Client: A glutamine on a strand of deoxyuridine 5'-triphosphate nucleotidohydrolase, the enzyme that hydrolyses dUTP, faces two helices of my 70-residue minibinder.

The target is: METLKIQCIPDKMGRLAPVPQYATPGSCAMDLRAFLLEPMTLQPMERAAIPTGIAIQLPALHAGLVLARSGLATRQGLTLANGVGLIDTDYRGEILCSVVNLSSSPITVRDGDRIAQLMVVPVVQAEPMPCETLDPTERGAGGFGSTGRN

My starting design is: GKYESAERDLQEAERQYREMRRQGVDPFEAMTAFDLSYARLIKKNGLTDPADADRIAEKFRAFRDYANSQ

Computed backbone of the complex, before any changes:
Amino acid sequence: METLKIQCIPDKMGRLAPVPQYATPGSCAMDLRAFLLEPMTLQPMERAAIPTGIAIQLPALHAGLVLARSGLATRQGLTLANGVGLIDTDYRGEILCSVVNLSSSPITVRDGDRIAQLMVVPVVQAEPMPCETLDPTERGAGGFGSTGRN
Amino acid sequence: GKYESAERDLQEAERQYREMRRQGVDPFEAMTAFDLSYARLIKKNGLTDPADADRIAEKFRAFRDYANSQ
């Protein structure tokens, strides 16, 4: 089992964020919570970087994926402006959740709100190798349904 | 006053971080100690002027960014 070192970065008033944790034994990701001294209201289409007050040290050849929470995105329209936040293995800065309000109403984010989730994944760094050809496959360069028997 | 006292405490925390790094302490561990020192100095000095609190926080973040780039 991999260890994830987590650092709680104080805000300007010296407060420390709670340590994220997996909610259940089957959880694939940890909740990320807003770490705010005062509520932040986003107007429709407005973007913001929401601090979490934490930094992480990923194990070698692992990445962090900052993912939207499904209920928050589908029901309220608050999602990630960058789709998925990628945290490189060597990033040590605070995790910021880049959010956007895609609804037609203002959305207020409050301290402690679960605004995203963090999944730790193993990764492979591949060396790019230019070549003139690629090995053929049944799919080839085809799209949807191109590999059907007919 | 309170700002100058907080600034001296922050400079000392920065000095202690640099010393830990010079002694080979793991960067993540050294930064954790620095963060805790900041949390303590804020409580100790009781800054009441929001502008002073913002100035100290900006210096704290600037040093963190510098240290993490090393």
């Amino acid at each position: 089992m991999e260890t994830l070192k987590i650092q709680c970065i104080p805000d300007k008033m010296g407060r420390l964020a709670p340590v994220p944790q997996y909610a259940t034994p089957g959880s694939c990701a940890m909740d990320l919570r807003a770490f705010l001294l005062e509520p932040m209201t986003l107007q429709p289409m407005e973007r913001a970087a929401i601090p979490t007050g934490i930094a992480i040290q990923l194990p070698a050849l692992h990445a962090g994926l900052v993912l939207a929470r499904s209920g928050l995105a589908t029901r309220q329209g608050l999602t990630l402006a960058n789709g998925v936040g990628l945290i490189d293995t060597d990033y040590r800065g605070e995790i910021l959740c880049s959010v956007v309000n895609l609804s037609s109403s203002p959305i207020t984010v409050r301290d402690g709100d679960r605004i995203a989730q963090l999944m730790v994944v193993p990764v492979v760094q591949a060396e790019p190798m230019p070549c003139e050809t690629l090995d053929p496959t049944e799919r080839g360069a085809g799209g949807f349904g191109s590999t059907g028997r007919n | 006053g309170k700002y100058e006292s907080a600034e001296r405490d922050l400079q000392e925390a920065e000095r202690q971080y640099r010393e830990m790094r010079r002694q080979g302490v793991d960067p993540f561990e050294a930064m954790t100690a620095f963060d805790l020192s900041y949390a303590r100095l804020i409580k100790k000095n009781g800054l009441t002027d929001p502008a002073d609190a913002d100035r100290i926080a900006e210096k704290f973040r600037a040093f963190r960014d510098y240290a993490n780039s090393q």

How do they meet?

Consultant: The structures and outcomes here all come from computation, with nothing measured experimentally. Binder helices 2 and 3 cover that glutamine, Q7, the target loop from P10 to G14, and target R92. Every edit changes the binder, starting from the best version so far, the working design.

Client: Binder M31, in helix 2, rests against target Q7. What happens to binding with M31F?

Consultant: Predicted binding deteriorates sharply, and no reliable bound arrangement emerges. A rigid ring may not fit where flexible methionine does. M31 stays.

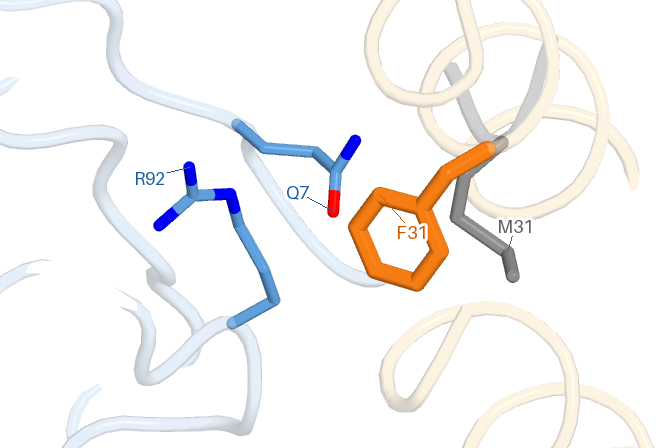
M31F overlaid on the earlier pose near Q7 and R92, with the old side chain gray, the new one orange and target residues blue. Each close-up shows one of several predicted models, with close polar atoms joined by dashes; the description keeps to bonds found in a majority of the models.

Client: A53, in helix 3, has no consistent target contact. Can A53L be regarded as beneficial?

Consultant: Yes, it is predicted to help. Leucine reaches target M13, probably adding hydrophobic contact that alanine is too short to make. A53L enters the working design.

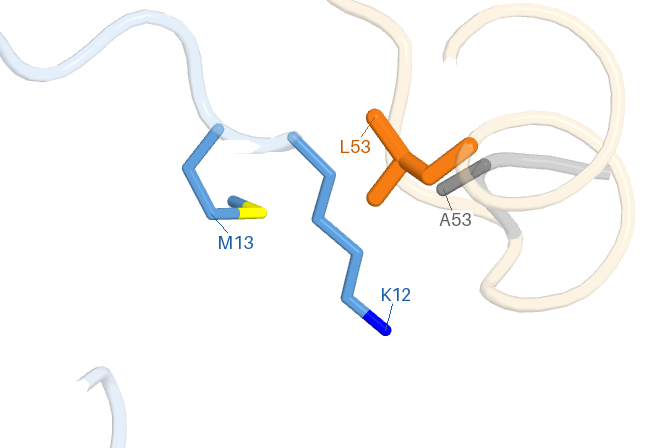
A53L beside target K12 and M13.

Client: In helix 2, F28 lies against target K5, I6, Q7, I56, Q57 and R92, with a backbone hydrogen bond to Q7. Binder Y38 touches target P10. Would binding suffer with F28Q+Y38K?

Consultant: Yes, severely, according to the prediction, which cannot place the binder with confidence. Trading aromatic rings for flexible polar chains plausibly costs packing, though this step cannot apportion the damage.

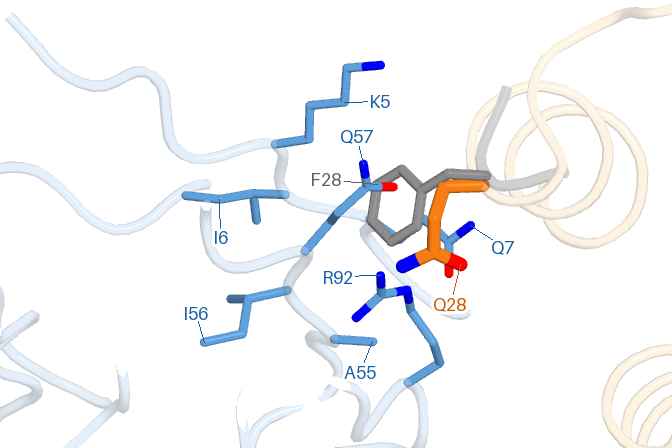
F28Q overlaid on the earlier pose among target K5, I6, Q7, I56, Q57 and R92.

Client: Also in helix 2, L36 grazes target L16, while Y38 meets target P10. Does L36F+Y38I bind more tightly or more loosely than the working design?

Consultant: Far more loosely, as modelled, with no dependable pose. Crowding at 36 or losing the ring at 38 could each be responsible. Neither edit is kept.

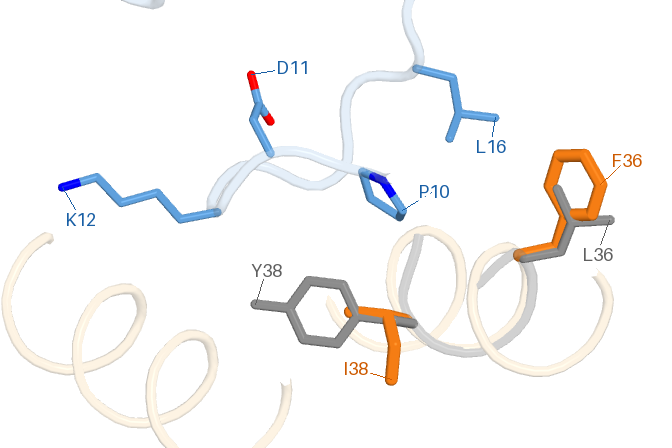
L36F+Y38I overlaid on the earlier pose near target P10, D11, K12 and L16.

Client: D35, in helix 2, sits against target P10. Does D35T outperform the working design?

Consultant: No, it is predicted to underperform badly, and its placement is uncertain. Threonine branches close to the backbone, which may suit this helical position poorly.

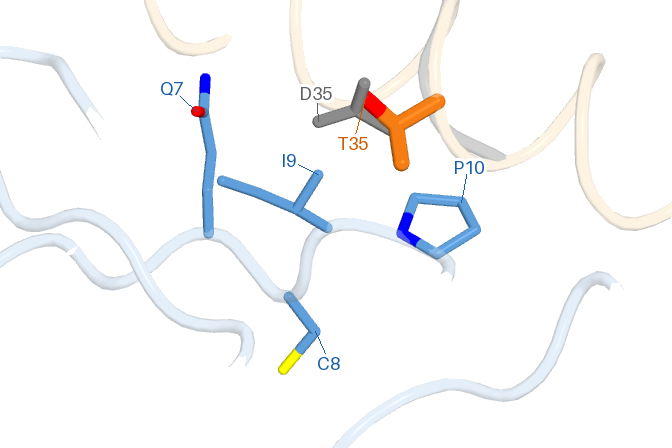
D35T overlaid on the earlier pose beside target Q7, C8, I9 and P10.

Client: T32 in helix 2 now only brushes target Q7, and D54 in helix 3 forms a salt bridge with target K12. Would T32I+D54E raise or lower binding?

Consultant: The expectation is much lower binding, with no convincing complex. Isoleucine removes a hydroxyl near Q7, and glutamate lengthens the acidic partner of K12. Either might upset the fit.

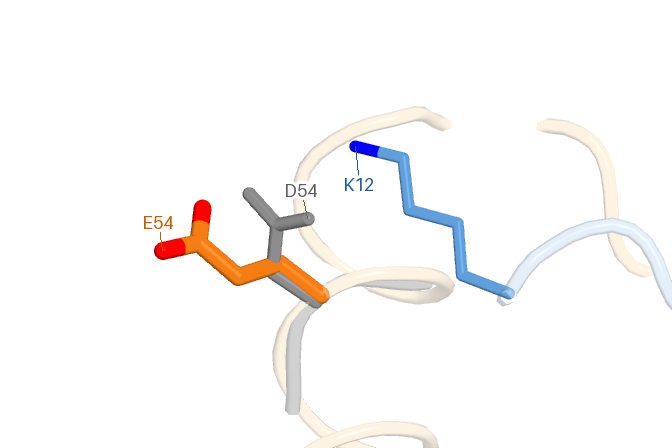
D54E overlaid on the earlier pose near target K12.

Client: Binder F28 nestles between target K5 to Q7 and I56, Q57 and R92. What happens with F28Y?

Consultant: Computed binding deteriorates greatly. Tyrosine keeps K5, I6 and Q7 and hydrogen-bonds to the I6 backbone, but loses I56, Q57, R92 and the backbone bond to Q7. Binder A39 also leaves target P10. Accommodating the hydroxyl apparently shifts the ring out of its seat, so F28 stays.

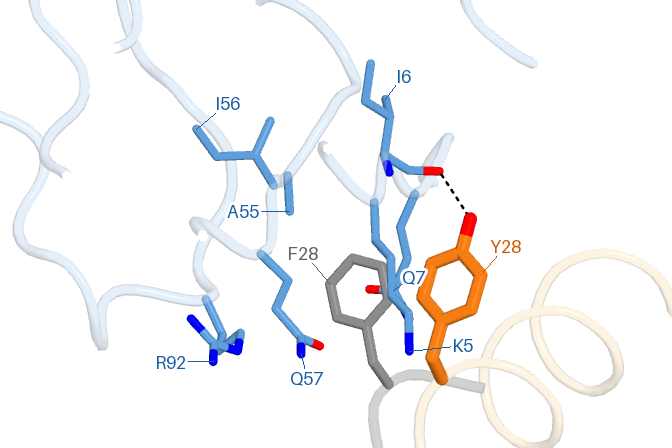
F28Y among target K5, I6, Q7, I56, Q57 and R92.

Client: In helix 3, D54 pairs with target K12 and N68 just reaches target R92. Is D54E+N68E beneficial?

Consultant: No, it is predicted to be very detrimental. The charges look complementary, but there is no trustworthy pose to explain the result. Both steps containing D54E fare badly, which casts suspicion on it without isolating it.

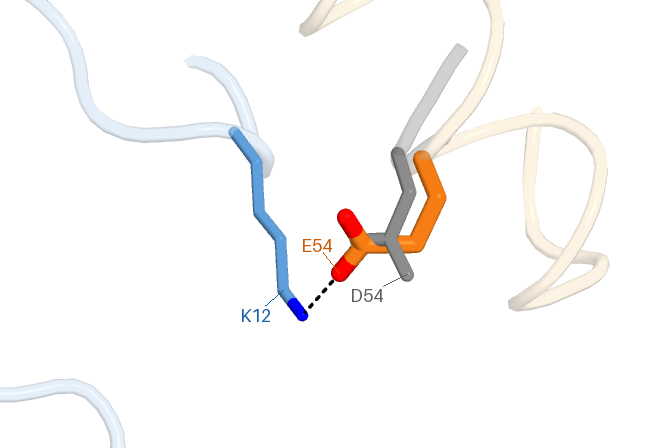
D54E beside target K12.

Client: P50, in helix 3, makes no lasting contact, and N68 still skims target R92. Would binding suffer with P50E+N68I?

Consultant: No, predicted binding actually improves. E50 forms a salt bridge with target K12, and I68 leans on R92, presumably along the hydrocarbon part of its side chain. Either could supply the gain, and both join A53L in the working design.

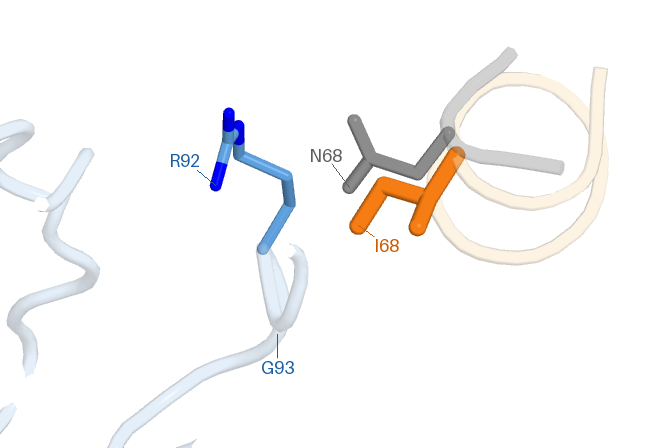
N68I beside target R92 and G93.

Client: Binder F28 still spans the target strands around I6 and I56, and A57 in helix 3 touches target K12. Does F28S+A57D bind more tightly or more loosely?

Consultant: More loosely, in the prediction. S28 hydrogen-bonds to target Q57, and D57 still touches K12. New hydrogen bonds link the binder's M31 backbone and D35 to target Q7, and binder R61 to the target P10 backbone. They seemingly cannot replace the ring's packing, although A57D may share the blame.

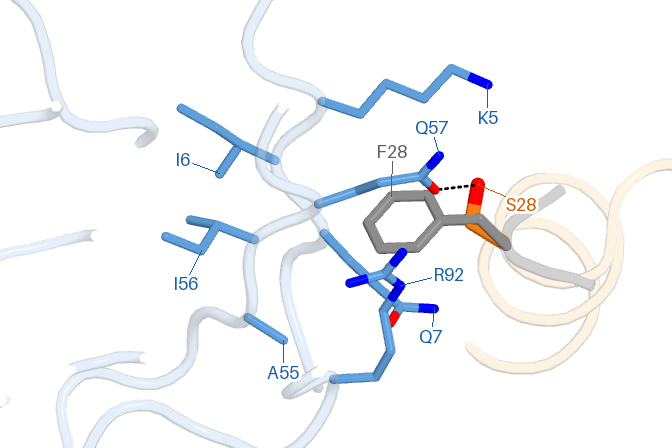
F28S among target K5, I6, Q7, I56, Q57 and R92.

Client: R61, in helix 3, has no regular target partner in the working design. Does R61K perform better?

Consultant: No, predicted performance is on par. Lysine keeps the charge and likewise finds no stable contact, probably leaving the interface undisturbed. R61 is retained.

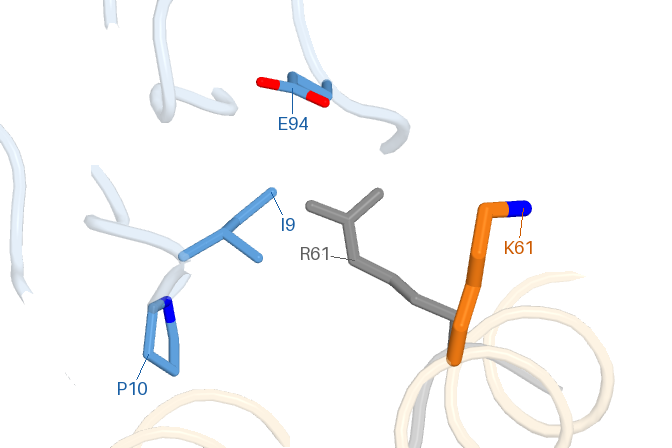
R61K near target I9, P10 and E94.

Client: R64, in helix 3, hydrogen-bonds to target Q7 and lies along target I9. Would R64P raise or lower binding?

Consultant: It is expected to lower it steeply, and no settled pose appears. Proline cannot reproduce that side-chain hydrogen bond and may also distort the helix.

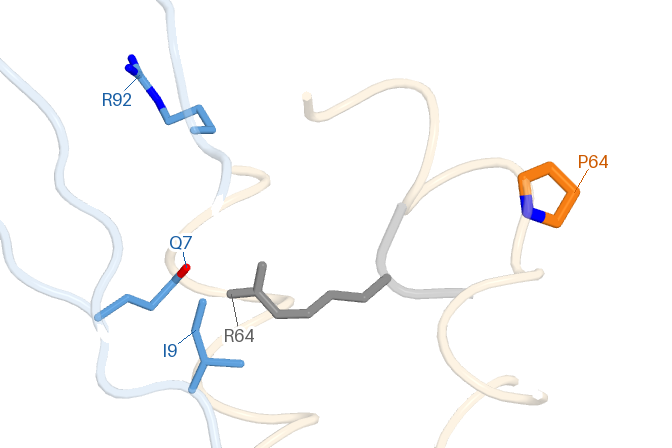
R64P overlaid on the earlier pose near target Q7, I9 and R92.

Client: Binder I68 rests on target R92. What happens with I68D?

Consultant: Modelled binding deteriorates. Despite its opposite charge, aspartate does not hold R92. Binder F60 also loses target I9, while binder A39 gains target L16. Nonpolar contact seems more useful here than a short acid.

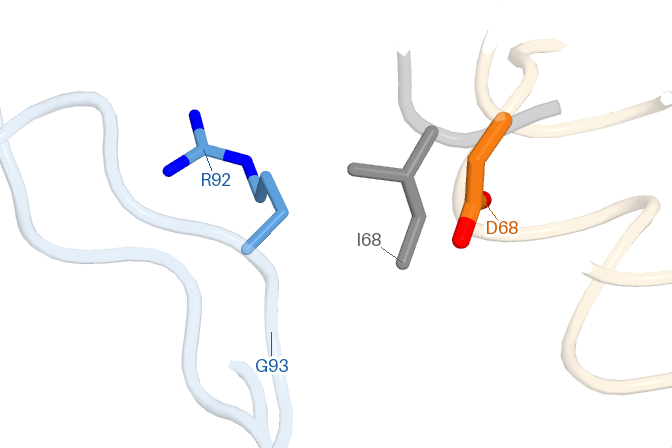
I68D beside target R92 and G93.

Client: Returning to binder R64, with its hold on target Q7 and I9, is R64L beneficial?

Consultant: No, the prediction is strongly unfavorable. Leucine only grazes those residues. Binder F28 and T32 lose their hydrogen bonds to Q7, and F28 leaves target R92, although binder D35 now touches and bonds to Q7. Leucine suits helices, so the trouble probably lies in losing arginine's reach and polar tip.

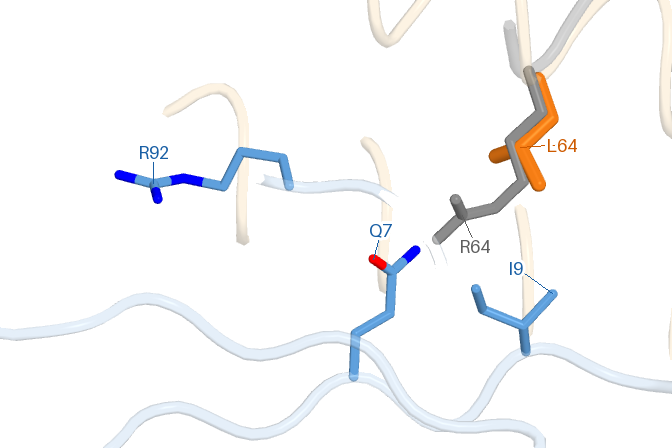
R64L near target Q7, I9 and R92.

Client: A39, in helix 2, touches target P10 and G14, while R64 engages Q7 and I9. Would binding suffer with A39G+R64I?

Consultant: Yes, a large loss is predicted, with no credible placement. Glycine removes a packing methyl and may loosen the helix, but losing the arginine could be enough alone.

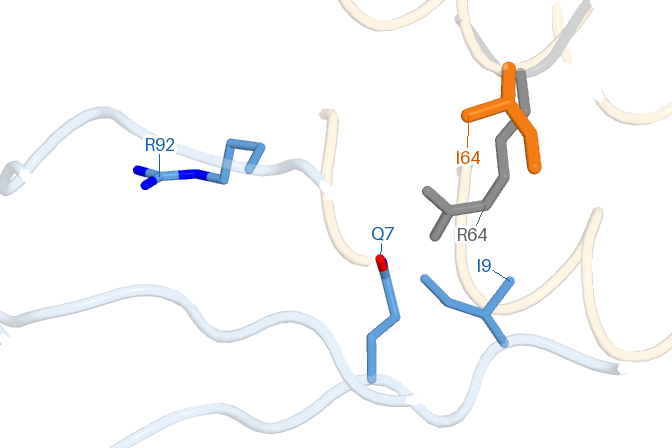
R64I overlaid on the earlier pose near target Q7, I9 and R92.

Client: With binder I68 still against target R92, does I68A bind more tightly or more loosely?

Consultant: More loosely, as computed. Alanine makes no consistent contact, which supports the idea that isoleucine's bulk contributes. I68 stays.

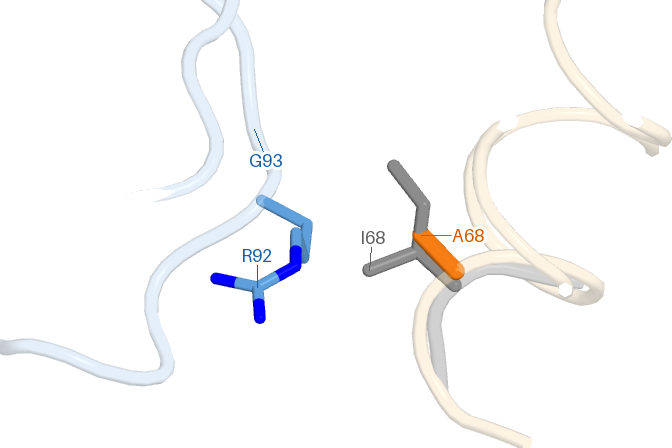
I68A beside target R92 and G93.

Client: Binder D35 still lies against target P10. Does D35N outperform the working design?

Consultant: Yes, it is predicted to. Asparagine keeps P10 and adds hydrogen bonds to target Q7 and the backbone of target C8. It is close to aspartate in shape, unlike threonine, and its amide can donate hydrogen bonds, which likely explains the gain. D35N is carried forward.

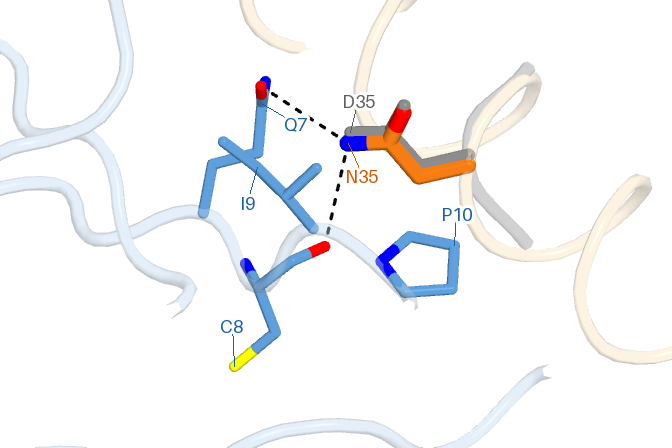
D35N beside target Q7, C8, I9 and P10.

Client: In this new working design, R64 still contacts target Q7 and I9. Would R64V raise or lower binding?

Consultant: Expected binding falls a long way. Valine has no steady hold on the target, and binder N35 loses its bond to C8, though A39 gains target L16. A short, branched side chain apparently cannot bridge the gap.

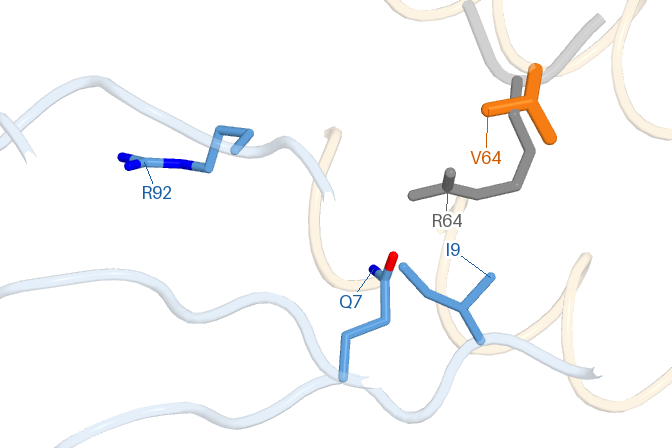
R64V near target Q7, I9 and R92.

Client: Binder Y38 covers target P10, and R64 reaches Q7 and I9. What happens with Y38S+R64N?

Consultant: Predicted binding deteriorates heavily, leaving no reliable pose. Both replacements can hydrogen-bond but may be too short to preserve the contacts. Their effects cannot be separated, and neither is kept.

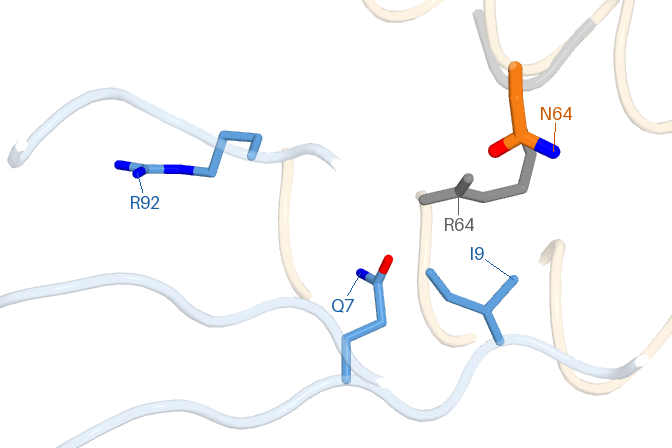
R64N overlaid on the earlier pose near target Q7, I9 and R92.

Client: Which design comes out best overall?

Consultant: The one carrying D35N+P50E+A53L+N68I. It is predicted to bind far better than the start, with a confidently modelled interface.

Its sequence is: GKYESAERDLQEAERQYREMRRQGVDPFEAMTAFNLSYARLIKKNGLTDEADLDRIAEKFRAFRDYAISQ

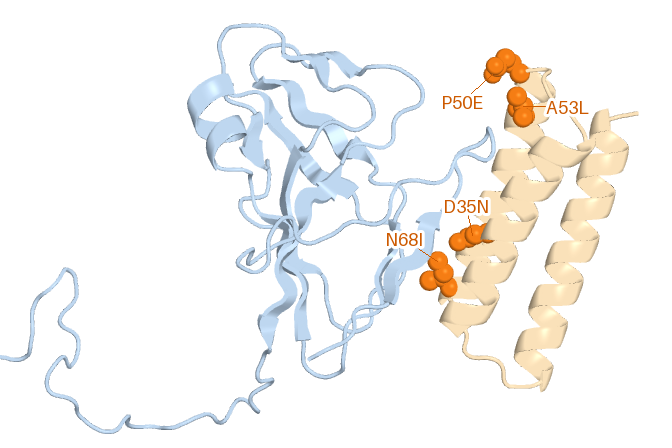
The whole final complex, with the target pale blue, the binder pale orange and side chains that differ from the start as orange spheres.

Client: What does this target want from a binder?

Consultant: The predictions favor hydrogen bonds around target Q7, flanked by close packing. The core is the binder's phenylalanine at 28 across the strands, arginine at 64 reaching Q7 and I9, and asparagine at 35 bonding to Q7 and the C8 backbone, with flexible methionine at 31 alongside.

Around that core, they favor leucine at 53 against target M13 and isoleucine at 68 against target R92. The best design also has T32 bonding to Q7, Y38 on P10, and E50 and D54 paired with K12, though no step tests those binder residues individually.

They argue against a hydroxyl on the ring at 28, phenylalanine at 31, threonine at 35, alanine or aspartate at 68, and every replacement tried at 64. An extra hydrogen bond or a complementary charge looks unlikely to help when it costs existing packing.